Researcher: The surface this nanobody covers, on a macro domain-containing protein from unclassified Lachnospiraceae, is mostly helical, with a strand at its edge.

Target: MVFTEVQEDLFQLPEDYYLAQCISSDFAFTSNTSQAFDKKYGTRSELKRRSMAGMSTAGTYPTVIQTDREPGDGQVFNLVTKEHYYGTTSYETLQQCLALMKERVINQRIEKLAMPQIGCDQDQLEWLKVSTLILKTFADVKNLEIMVCLP

Starting binder: QVQLQESGGGLVQAGGSLRLSCAASGHIEDILLMGWFRQAPGKEREFVGAILWITGSTSYADSVKDRFTISRDNAKNTVYLEMNNLKPEDTAVYYCAAWTFDSDDDLWDEDDGYWGQGTQVTVSS

Modeller: Nothing here has been made or tested; structures and outcomes alike are computed. Numbering runs sequentially along each chain, without an antibody scheme.

Researcher: Take L32V+L52K+T58F. Binder L32 touches target T132, L135 and K136, L52 touches L135, and T58 grazes L128. Which binds more strongly, variant or start?

Modeller: The start is predicted to, by far. The variant has no reliable placement. Burying lysine beside target L135 could be costly, but the mutations aren't separated.

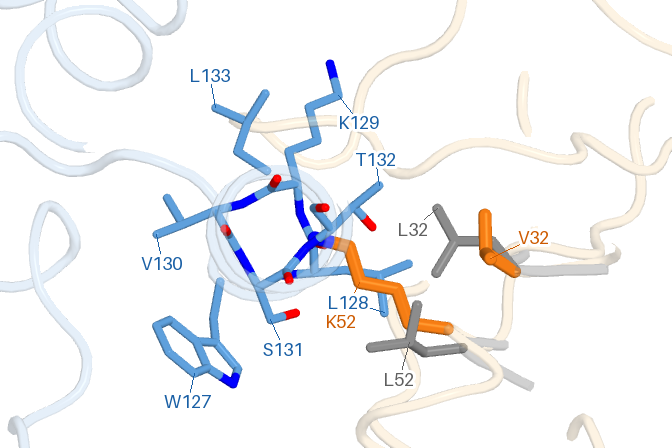
L52K and L32V overlaid on the earlier pose near target L128 and T132, with old side chains gray, new ones orange and target residues blue. Throughout, dashed lines are the polar contacts of just the one model drawn; the text goes by what most predictions agree on, which may be fewer bonds.

Researcher: Binder T100, in CDR3, has no lasting target contact. How would T100L fare?

Modeller: Likely worse. Its pose is uncertain, and contacts don't explain the loss.

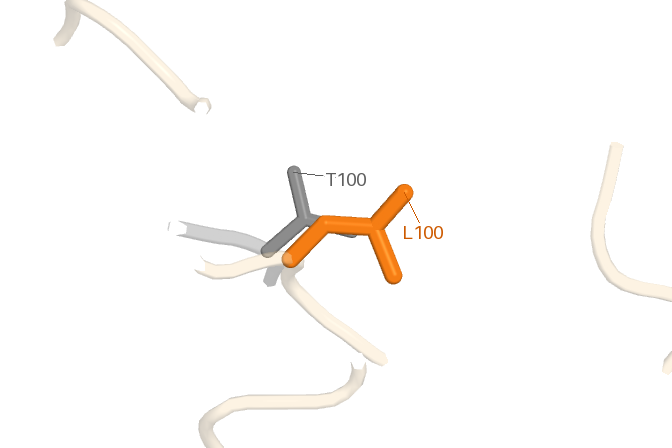
T100L, with no target residue close enough to draw.

Researcher: What does T58S do to affinity, at that CDR2 position grazing target L128?

Modeller: Predicted affinity stays about level. Serine grazes L128 too, so the methyl seems dispensable. The start remains the best design so far.

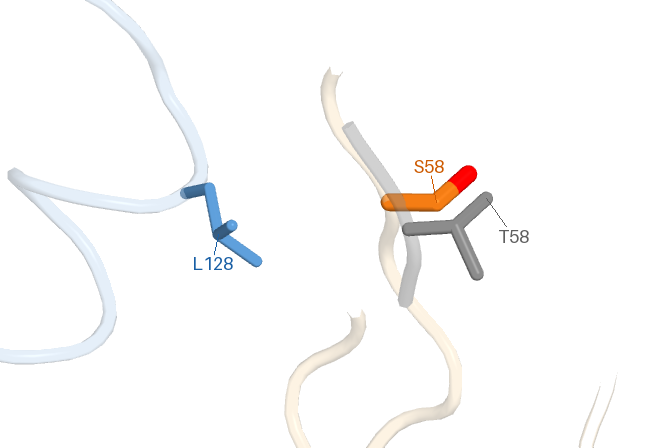
T58S beside target L128.

Researcher: Binder T55 touches target F3, S57 hydrogen-bonds to E5, and L107 touches T132 and K136. Does T55S+S57M+L107E strengthen binding?

Modeller: No, predicted binding weakens sharply, with no dependable pose. Removing a hydrogen-bonding hydroxyl and charging a nonpolar contact are both plausible costs.

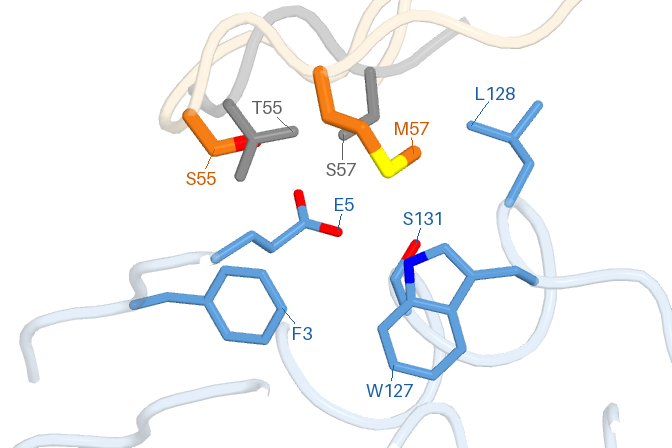
S57M and T55S near target F3, E5 and L128.

Researcher: Binder D105 rests against target Q95 and hydrogen-bonds to it. Does D105T loosen the hold?

Modeller: No, the modelled hold is about the same. Threonine keeps the contact without the hydrogen bond, which suggests that bond matters little. The start stays.

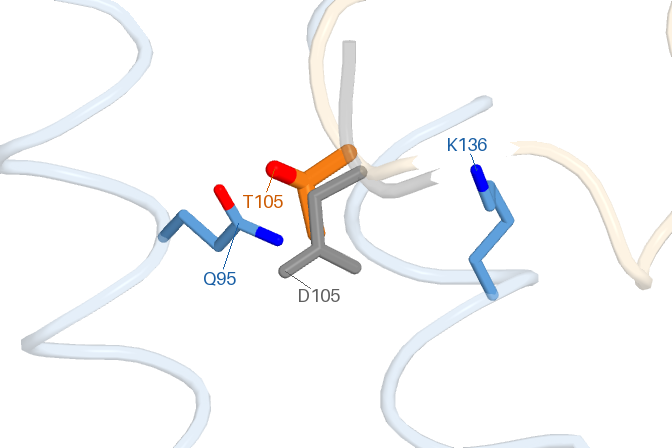
D105T near target Q95 and K136.

Researcher: Binder L33 meets target L128, L52 meets L135, and D104's backbone hydrogen-bonds to K136. How does L33I+L52F+D104E rank against the start?

Modeller: The start appears far stronger, and the variant's placement is unresolved. A ring at 52 might crowd the helix, though no mutation can be singled out.

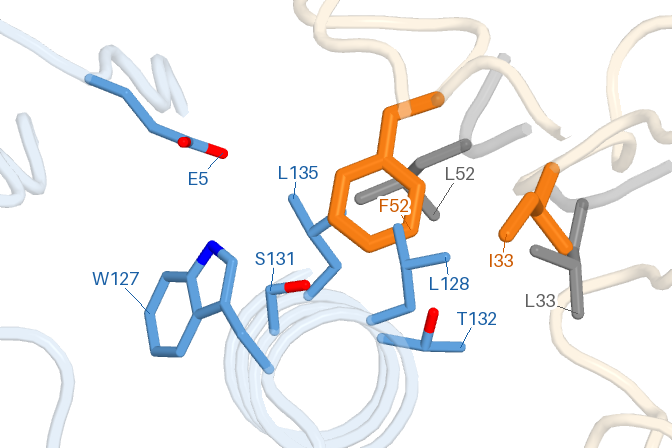
L52F and L33I near target L128, T132 and L135.

Researcher: Binder F101 lies against target L135 and A139. How would F101Y fare?

Modeller: Likely better, so it carries forward. Tyrosine keeps both contacts, and binder I54 now reaches L135. The ring presumably preserves the nonpolar fit while the loops settle closer.

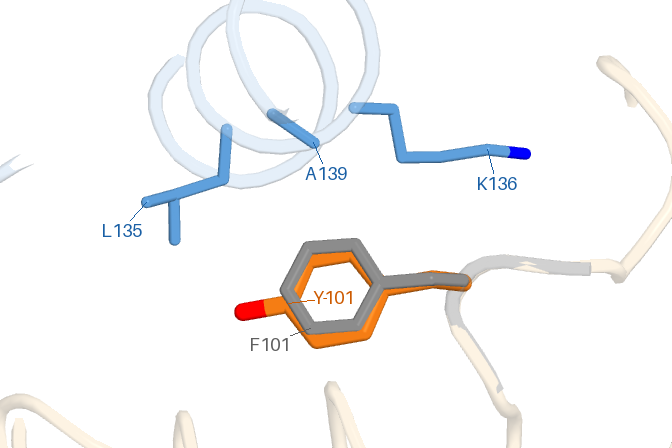
F101Y near target L135, K136 and A139.

Researcher: Binder L52 now touches target L128 and L135, Y101 covers L135 and A139, and S103's backbone bonds to K136. What does L52S+Y101R+S103E do to affinity?

Modeller: It lowers predicted affinity. All three replacements only brush the target and that backbone bond disappears. Uncovering nonpolar L135 probably contributes.

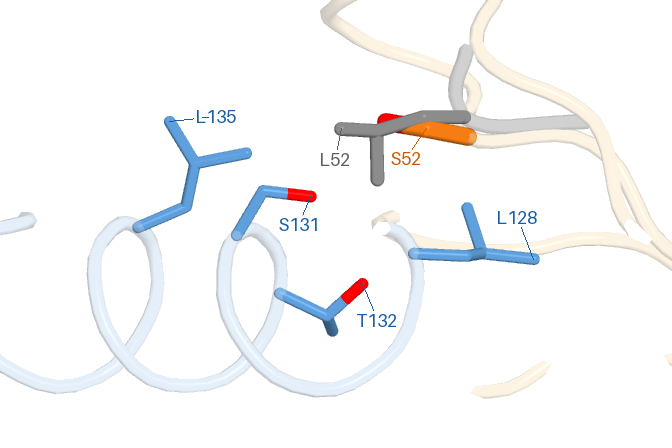
L52S near target L128, T132 and L135.

Researcher: Binder S59 touches target L128, D104's backbone bonds to K136, and D105 bonds to Q95. Does S59W+D104W+D105S bind more strongly?

Modeller: No, computed binding falls steeply, and no convincing pose emerges. Two tryptophans may be too bulky here.

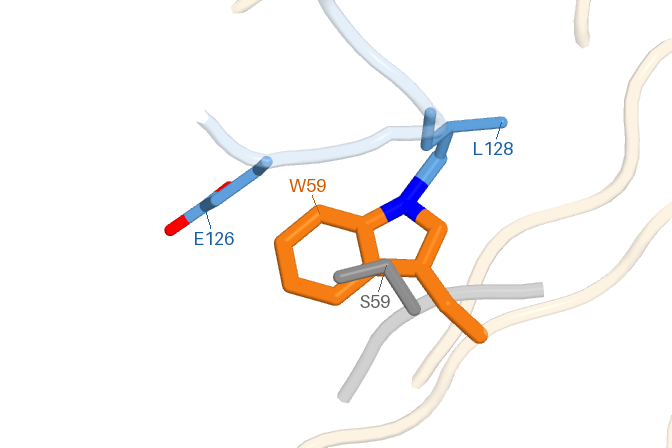
S59W near target E126 and L128.

Researcher: Binder L107 sits against target K129 and T132. Does L107F reduce the hold?

Modeller: No, the predicted hold is firmer, and the mutation is kept. Phenylalanine retains both partners and adds Y91 and L133, while binder Y101 gains K136. The larger ring seems to fill space that leucine leaves open.

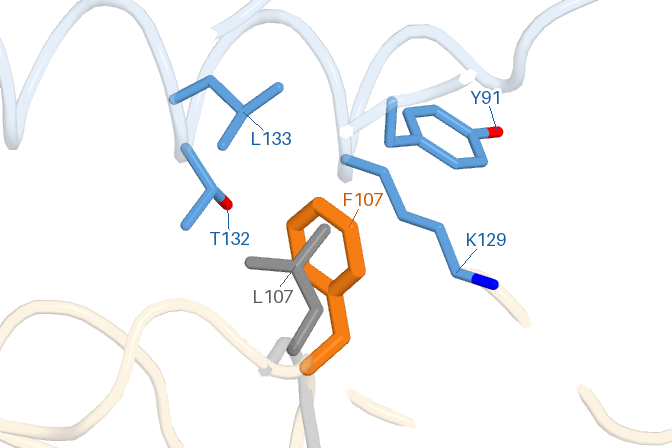
L107F among target Y91, K129, T132 and L133.

Researcher: Binder L32 touches target T132, L135 and K136; S57 skims W127 and L128; S59 touches L128 and now hydrogen-bonds to E126. Which is stronger, L32I+S57I+S59E or the best design so far?

Modeller: The best design so far, by a wide predicted margin. I57 settles against target E5, W127 and L128, but I32 loses L135 and E59 approaches E126. Repulsion between those glutamates may contribute.

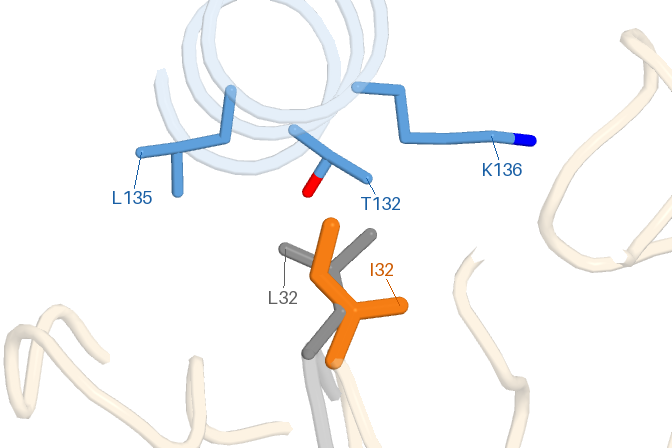
L32I near target T132, L135 and K136.

Researcher: How would L32Q+S59Y+D105E fare? Binder L32 and S59 have those same partners, and D105 bonds to target Q95 and now forms a salt bridge with K136.

Modeller: Likely far worse, with no trustworthy pose. Polar glutamine may suit L135 poorly, and tyrosine may not fit at 59.

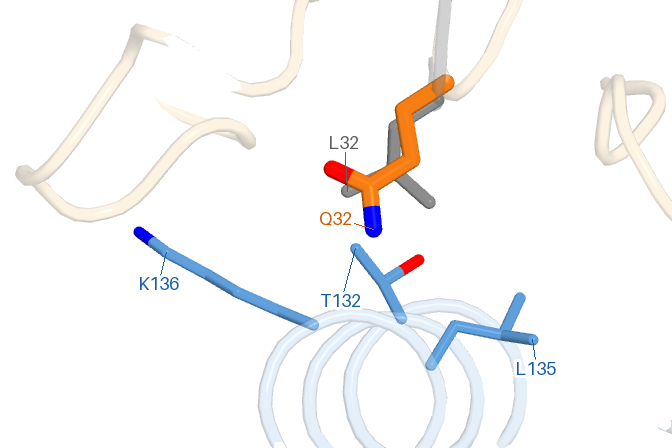
L32Q near target T132, L135 and K136.

Researcher: Binder T55 lies against target strand residues F3 and E5. What does T55V do to affinity?

Modeller: It reduces it in the prediction. Valine keeps both contacts, and binder S57 gains a hydrogen bond to E5, but S59 loses its bond to E126. Threonine's combination of shape and polarity may position CDR2 better.

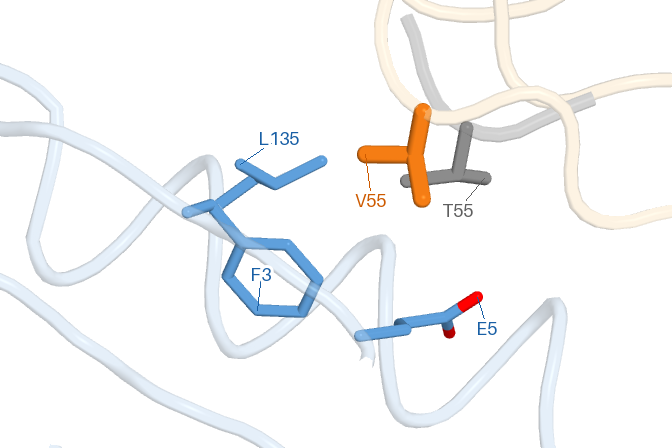
T55V near target F3, E5 and L135.

Researcher: Binder S57 skims target W127 and L128, D105 engages Q95 and K136, and W108 covers L128 and K129. Does S57T+D105T+W108F strengthen binding?

Modeller: Yes, stronger binding is predicted, and all three carry forward. T57 rests against L128, T105 keeps the Q95 bond without the salt bridge, and F108 only brushes its partners. D105T alone was neutral earlier, hinting at the other two, but the background differs.

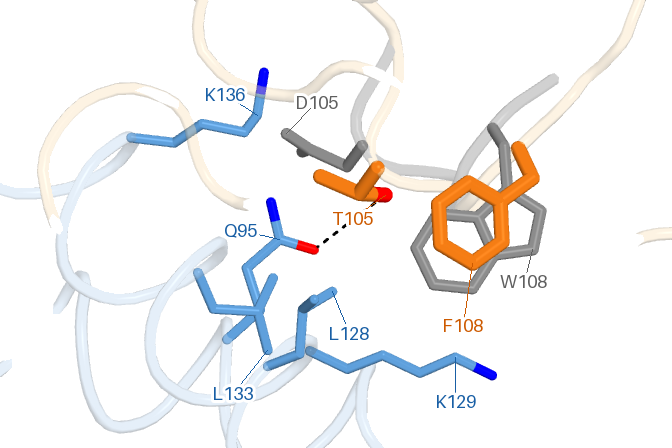
D105T and W108F near target Q95, L128, K129 and K136.

Researcher: Binder L33 touches target L128, D104 now only grazes K136, and G113 has no regular partner. Does L33I+D104P+G113A weaken the hold?

Modeller: No, the expected hold improves, so these are kept. I33 shifts to target T132, while P104 and A113 make no lasting contact. Binder T55 gains E5 and F108 gains L128; L32 and L52 lose T132, and T105 leaves Q95. Proline and alanine might stiffen CDR3, but the credit can't be divided.

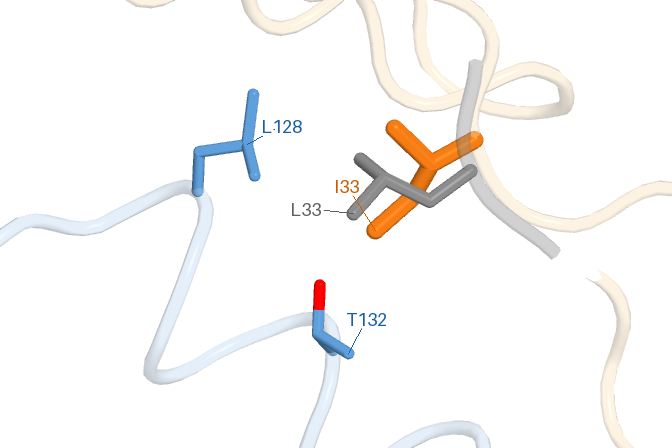
L33I near target L128 and T132.

Researcher: Binder I33 touches target T132, L52 touches L135, and T105 touches L133. How does I33L+L52T+T105I rank against the best design so far?

Modeller: The variant is predicted to bind less strongly. L33 returns to target L128 and I105 adds Q95, but T52 loses L135. Binder L32 regains T132 and T57 bonds to E5, while I54, T55 and F108 lose L135, E5 and L128 respectively. Thinner coverage of L135 is a plausible cause.

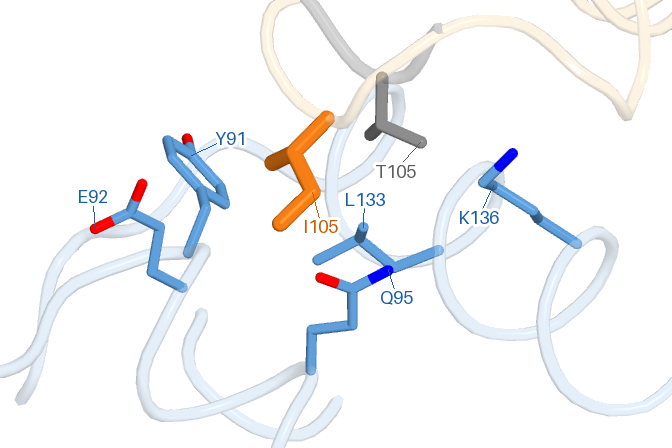
T105I near target Q95, L133 and K136.

Researcher: Which design is best overall?

Modeller: The one carrying L33I+S57T+F101Y+D104P+D105T+L107F+W108F+G113A. It is predicted to bind far better than the start, with a confidently modelled interface.

Final binder: QVQLQESGGGLVQAGGSLRLSCAASGHIEDILIMGWFRQAPGKEREFVGAILWITGTTSYADSVKDRFTISRDNAKNTVYLEMNNLKPEDTAVYYCAAWTYDSPTDFFDEDDAYWGQGTQVTVSS

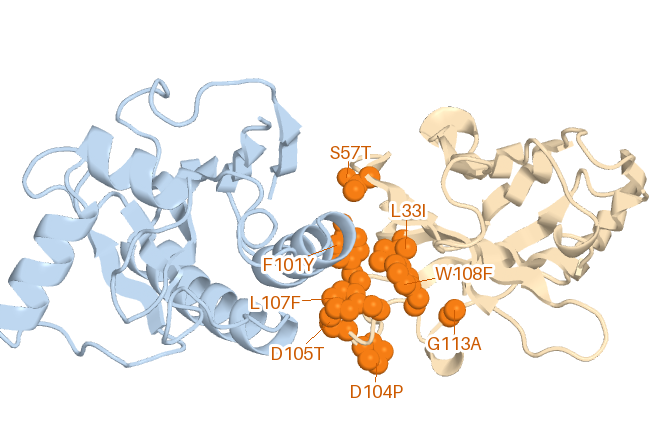
The final complex, target pale blue and binder pale orange, with changed side chains as orange spheres.

Researcher: What does this target want from a binder?

Modeller: The predictions favor nonpolar coverage of its helical face. Binder L32, L52, I54 and Y101 surround target L135, I33 meets T132, and F107 reaches Y91 and L133. Tyrosine at 101 and phenylalanine at 107 have the clearest support, since each helps alone.

Small hydroxyl-bearing residues suit the edge: binder T55 by target F3 and E5, T57 by L128, and S59 bonding to E126. Target K136 takes backbone hydrogen bonds from binder Y101 and S103, and a salt bridge seems unnecessary.

The predictions disfavor valine at binder position 55 and leucine at 100. Every step replacing L32, L52 or S59 also loses, though always alongside other mutations, so the cautious choice is to keep them, avoiding polar side chains against target L135 and negative charge beside E126.